Nanobody mutants against a DUF3052 family protein

The site on this DUF3052 family protein from Parenemella sanctibonifatiensis posed a mixed chemical problem: acidic side chains and exposed backbone needed polar partners, while a patch between helix and strand offered nonpolar surface. All structures and binding outcomes here were computed, and none came from an assay.

Target: MTQPVADQMNIRRGDRLWIHATEGVRADIAEDIADGVELVDGAEGATVVCVALRAKADFDQLFANHSDKLPHFRAVWLAYPRGSRAGLDEETLGDLLETRGWKLGGHVAIDDLWSAVEALQA

Starting nanobody: QVQLQESGGGLVQPGGSLRLSCAASGSGAKFNIMGWYRQTPGNQRELVATITIGRKTNYADSLKGRFTISRENAENTVYLQMNSLKPEDTAIYYCKYFLFTDDGGSLSYWGQGTQVTVSS

This is the structural model for those sequences.
């Protein structure tokens, strides 16, 4: 029995989830969220964020645009394409996070095409 | 643009029932979530229930099976059956239509609200 992706991401009762991602990623996370979880349309008031990244530039832009808000989310998830030739994988994201004083947390396979890692403030 | 038409609110005694409905018109996204929130004066809107286009439901814990959400996809209409109503259910109930946009973001549309008052 496959655990819902949102449950694997520890998205739980009381969370306000903001997703900025491709359609497949959004559907796979949002279709089976737990009772009491709310989808929101922006960072204001969100507790959990999930952002899809395809390249290092997307990572850099996320931190440039939201550096003041990222530490205040209960959880930050970075989704990336599996098998990406752009060099975004769990190890690369770990390295990028460390340059910003962050570190890796959990890992989830979202679907056949996407995985996500949790970003933790170190 | 999505427009939402709510109906079904009103005054009811404790223990009574009401059924709210909300019809959405305008462009329809392939994935959307419709639902109900409620708000009392001086407080933020709080989740009551949502339902996906695939009919997966999501309820606030405090409702404990007293409320049932359903939807009719052919008419883009969501319903909230409220049973065993209590004075603390008194609030303005807002319909919400949530959708993902093509650029990877999302939008929420809100109805005008319908008053539910539970009082003897």

Residues were numbered sequentially along each chain, without an antibody numbering scheme. Each mutant was made from, and compared with, the best design so far, the incumbent.

1. Gly28Leu + Gly54Arg + Ser108Ile came out ahead in the prediction and became the incumbent. In CDR3, Ile108 traded serine's hydrogen bonds to target Asp41 for packing against that residue and Val40. In CDR2, Arg54 lay against target Glu31, which glycine had only grazed, while Leu28 in CDR1 made no lasting contact. Extra packing may have helped, but no single mutation could be credited.

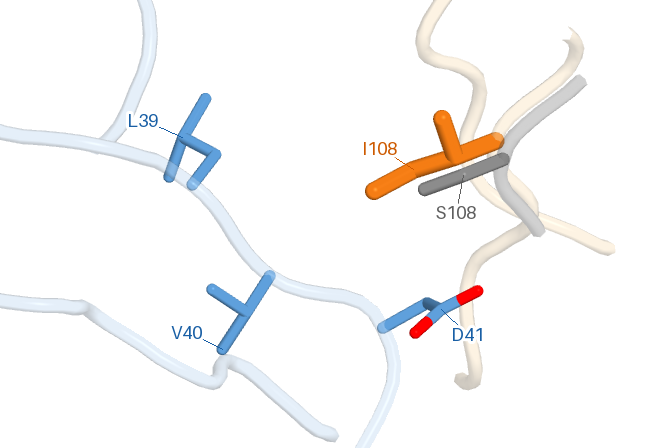
Ser108Ile beside target Leu39, Val40 and Asp41, with the old side chain gray, the new one orange and target residues blue. Dashes in these pictures mark polar contacts in a single prediction; the text goes by what most predictions agree on, which may be fewer bonds.

2. With Ile33Thr + Thr57Ala + Lys96Arg, the modelled interaction got weaker, and the incumbent stayed. Arg96 in CDR3 kept lysine's hydrogen bond to the backbone of target Leu39 and added a salt bridge to Glu38. The smaller, polar Thr33 in CDR1 gave up packing on Leu39, and position 57 remained marginal to target Asp35. The new charge pair apparently did not cover the losses.

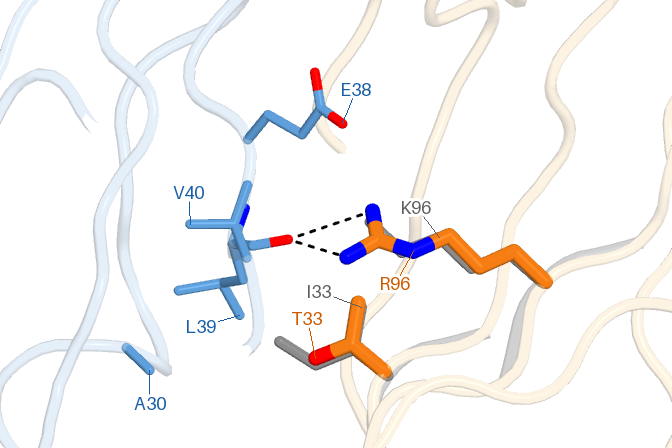
Lys96Arg and Ile33Thr near target Glu38 and Leu39.

3. Tyr59His + Phe98Ile + Phe100Glu brought a large predicted loss, leaving no reliable binding pose. Binder Tyr59 had bonded through its backbone to target Asp35 and Gly36. In CDR3, Phe98 had covered target Leu39, and Phe100 had rested on Ile19, Arg26 and Ala30. Burying a carboxylate in that largely nonpolar patch was plausibly costly, though the mutations were confounded.

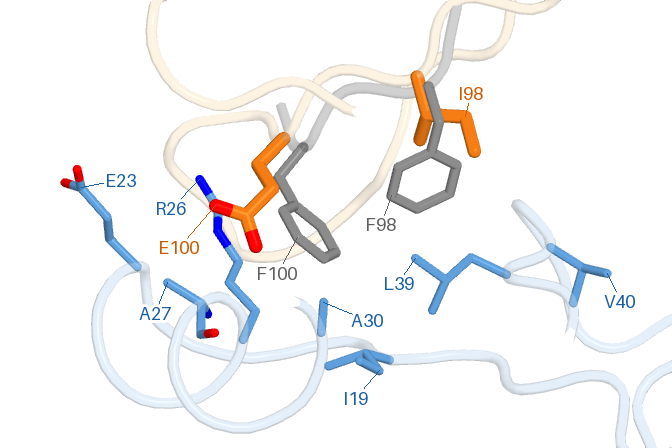
Phe100Glu and Phe98Ile laid onto the incumbent's pose, near target Ile19, Arg26, Ala30 and Leu39.

4. The modelled interface deteriorated sharply with Asn58Lys + Lys96Phe + Phe100Gln, and the nanobody could not be placed with confidence. Binder Asn58 had hydrogen-bonded to the backbone of target Gly36 and Val37, a job suited to a short amide. Phenylalanine at 96 could not replace lysine's hydrogen bond, and glutamine at 100 removed the ring. Any of these could have mattered.

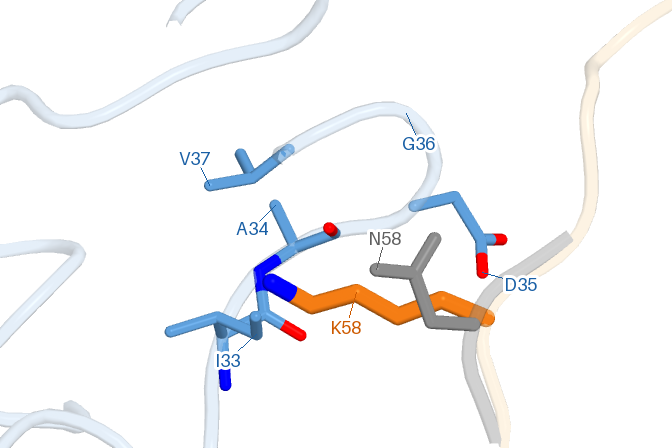
Asn58Lys laid onto the incumbent's pose, beside target Asp35, Gly36 and Val37.

5. Leu107Lys gave a predicted gain and was carried forward. Both side chains at this CDR3 position merely brushed target Asp41, so the contacts did not explain the result. A positive charge near an acidic surface may have helped at a distance.

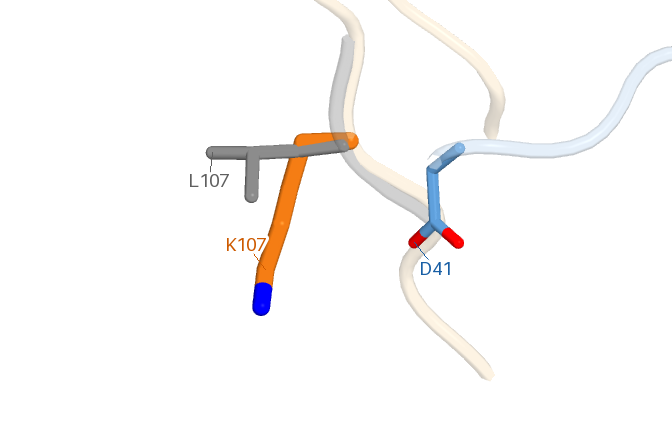
Leu107Lys near target Asp41.

6. Arg54Asp + Lys107Leu + Ile108Ala fell far behind in the prediction, with no dependable pose. The mutant put a negative charge where the binder had met target Glu31, removed the positive charge near Asp41, and shortened the side chain that had covered Val40 and Asp41. Repulsion and lost packing were both plausible causes.

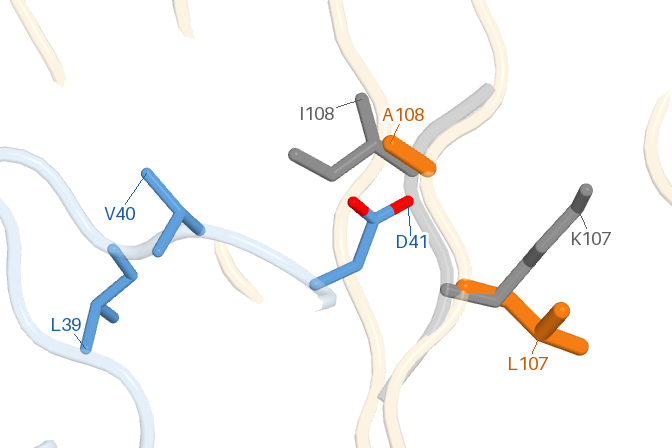
Ile108Ala and Lys107Leu laid onto the incumbent's pose, near target Val40 and Asp41.

7. Tyr59His alone made the modelled interaction weaker and was dropped. The backbone of this CDR2 residue still bonded to target Asp35 but no longer to Gly36, while binder Asn58 gained a bond to the backbone of target Ala34. Tyrosine may therefore have helped indirectly, by holding the main chain in place.

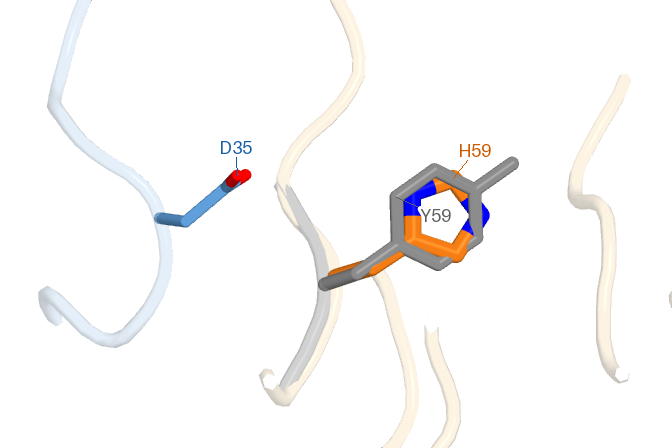
Tyr59His beside target Asp35.

8. For Phe100Asn + Gly105Tyr + Lys107His the predicted loss was large, and no credible pose emerged. Asparagine offered little nonpolar surface to target Ile19 and Ala30. Tyrosine added bulk where binder Gly105 had skimmed target Ile19, His20 and Arg26, and histidine largely removed the charge at 107. Their separate effects were unresolved.

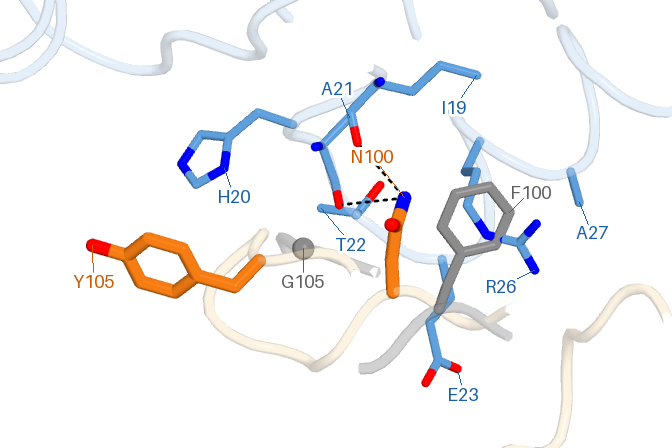
Phe100Asn and Gly105Tyr near target Ile19, His20 and Arg26.

9. Phe100Trp came out far behind in the prediction. The larger ring kept target Ile19 and Arg26 but exchanged Ala30 for Leu39. Binder Phe31 came away from target Ala27 and Ala30, and framework Leu47 from Gly36, although Lys96 gained a salt bridge to target Glu38. Aromatic character was evidently not enough, and the indole seemed to displace its neighbors.

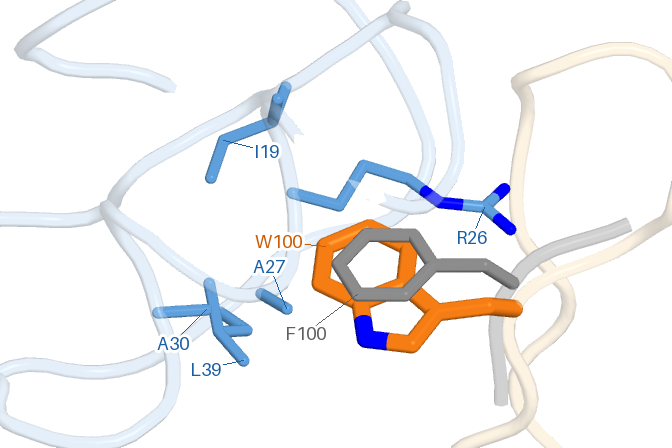
Phe100Trp among target Ile19, Arg26, Ala30 and Leu39.

10. With Phe98Leu, the modelled interaction got much weaker. Leucine still lay against target Leu39, but binder Phe100 lost target Ile19 and picked up Ala27, and framework Leu47 lost target Glu38. The ring at 98 may have braced the surrounding interface as well as making its own contact.

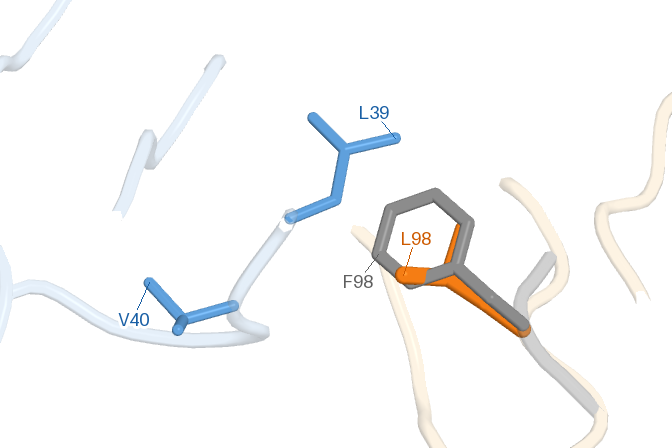
Phe98Leu beside target Leu39 and Val40.

11. Gly105Ser caused a large predicted loss. Where glycine had made only glancing contact, serine's backbone hydrogen-bonded to target Arg26. However, binder Ser106 lost its bond to the backbone of target Val40, and Leu47 left target Glu38. This stretch of CDR3 may have needed glycine's small size or backbone freedom.

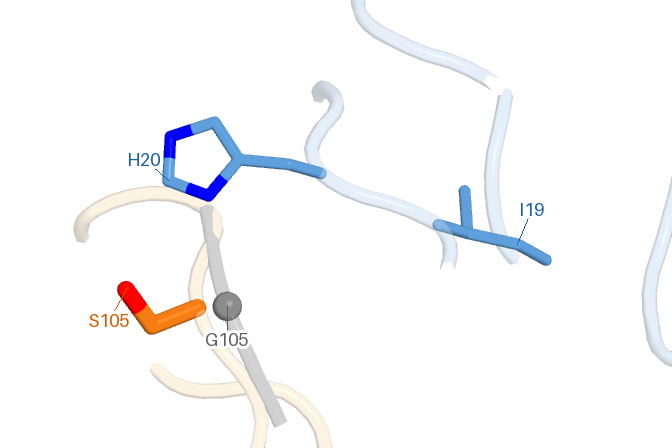
Gly105Ser near target Ile19 and His20.

12. Phe31Met + Arg54His + Gly104Tyr came out behind in the prediction, despite new contacts. Binder Tyr104 kept glycine's backbone bond to target Ala21, packed along His20 to Thr22, and hydrogen-bonded to His20 and the target's own Arg54. Binder His54 added a hydrogen bond to target Glu31. In CDR1, though, Met31 held only target Ala27, where phenylalanine had also covered Ala30 and Glu31. That lost helix packing may have outweighed the additions.

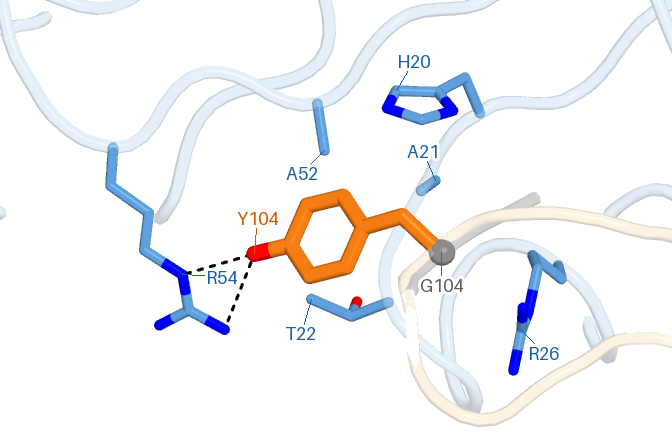
Gly104Tyr near target His20, Ala21, Thr22 and Arg54.

13. Lys107Asn made the modelled interface deteriorate markedly. Asparagine, like lysine, hardly reached target Asp41, yet distant packing loosened: binder Phe31, Thr52 and Lys56 lost it with target Ala27, Glu31 and Asp32, respectively. Since lysine had now beaten both a nonpolar and a neutral polar residue, charge seemed the likeliest explanation.

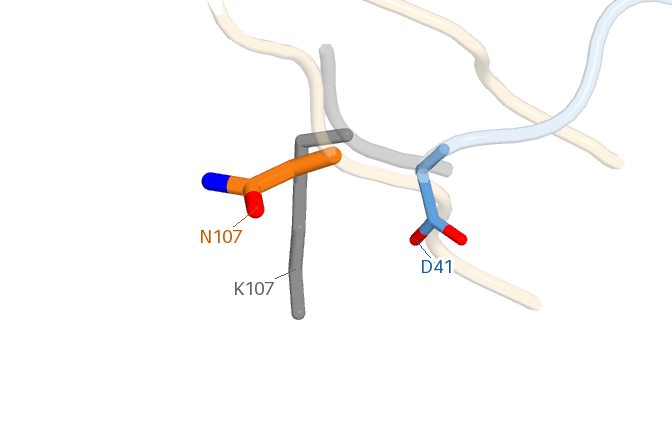
Lys107Asn near target Asp41.

14. The modelled interface improved with Arg54Asn, which became the incumbent. Asparagine kept the packing on target Glu31 and added a hydrogen bond to it. A short, neutral donor apparently suited this carboxylate better than a long cation that had formed no salt bridge. Histidine had bonded likewise in mutant 12, where the other mutations could have masked a benefit.

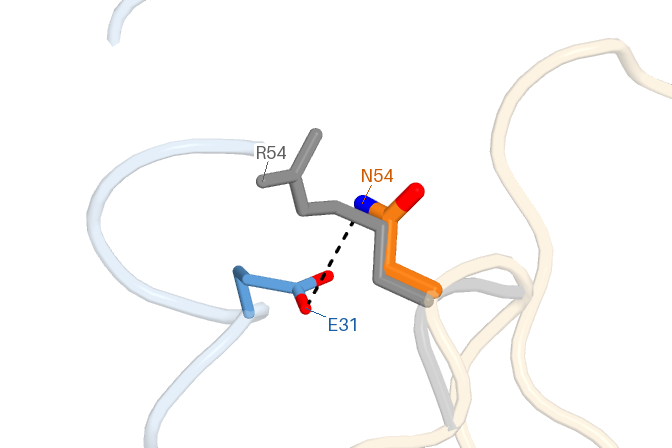
Arg54Asn beside target Glu31.

15. Phe98Asn produced a large predicted loss and no trustworthy pose. A small amide replaced the ring that had covered target Leu39. Taken with the leucine result, this suggested that the position needed a broad, flat, nonpolar side chain.

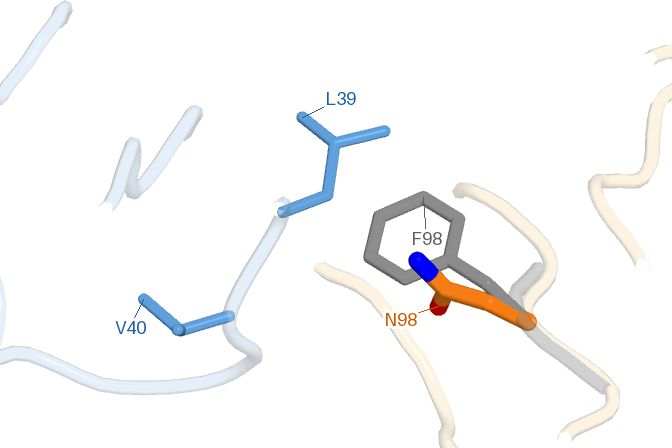
Phe98Asn laid onto the incumbent's pose, near target Leu39 and Val40.

16. Ser106Gly finished far behind in the prediction, without a convincing pose. Serine had packed against target Asp41. Removing it also created a run of glycines from binder positions 104 to 106, which may have left CDR3 too flexible.

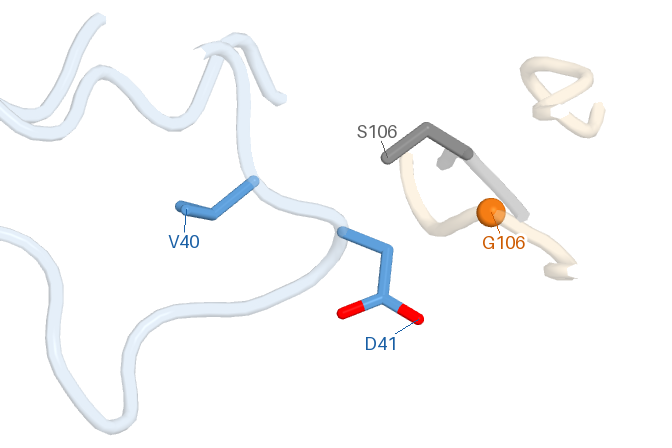
Ser106Gly near target Val40 and Asp41.

The best design was mutant 14, which differed from the start by Gly28Leu + Gly54Asn + Leu107Lys + Ser108Ile. It came out far ahead of the start in the prediction, and its interface was modelled with confidence.

Final nanobody: QVQLQESGGGLVQPGGSLRLSCAASGSLAKFNIMGWYRQTPGNQRELVATITINRKTNYADSLKGRFTISRENAENTVYLQMNSLKPEDTAIYYCKYFLFTDDGGSKIYWGQGTQVTVSS

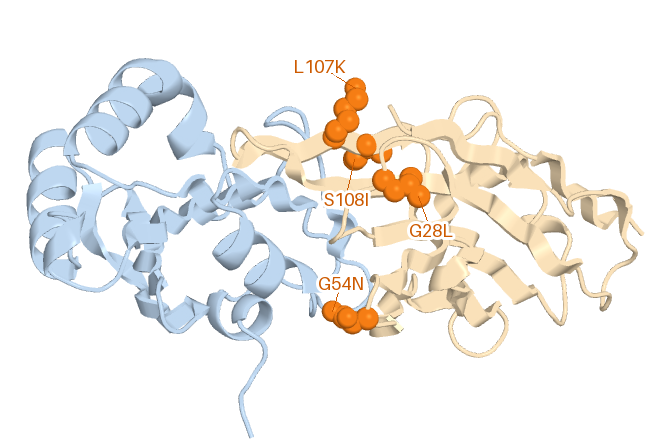
The whole final complex, with the target pale blue, the binder pale orange and the side chains that differ from the start as orange spheres.

The predictions favored a binder with closely fitted phenylalanines: Phe100 on target Ile19, Arg26 and Ala30, Phe98 on Leu39 and, less certainly, Phe31 along the helix. Near the target's acids they favored a short donor at binder position 54 for Glu31 and a positive charge at 107 near Asp41. In the binder's loops they preferred Tyr59, Gly105 and Ser106 to the alternatives tried.

Other contacts were retained without being tested alone. Binder Ile108 covered target Val40 and Asp41, and Asn58 and Lys96 bonded to the target's backbone. Framework Tyr37 and Leu47 met target Glu38, while binder Lys56, Asp61 and Lys64 paired with target Asp32, Arg13 and Asp35, respectively.

The predictions disfavored a larger ring at binder position 100, smaller or polar residues at 98, and neutral residues at 107. Polar residues at 100 and an acid at 54 also appeared unfavorable, though only in combinations. Added hydrogen bonds or salt bridges generally brought no predicted gain when existing packing was lost alongside them.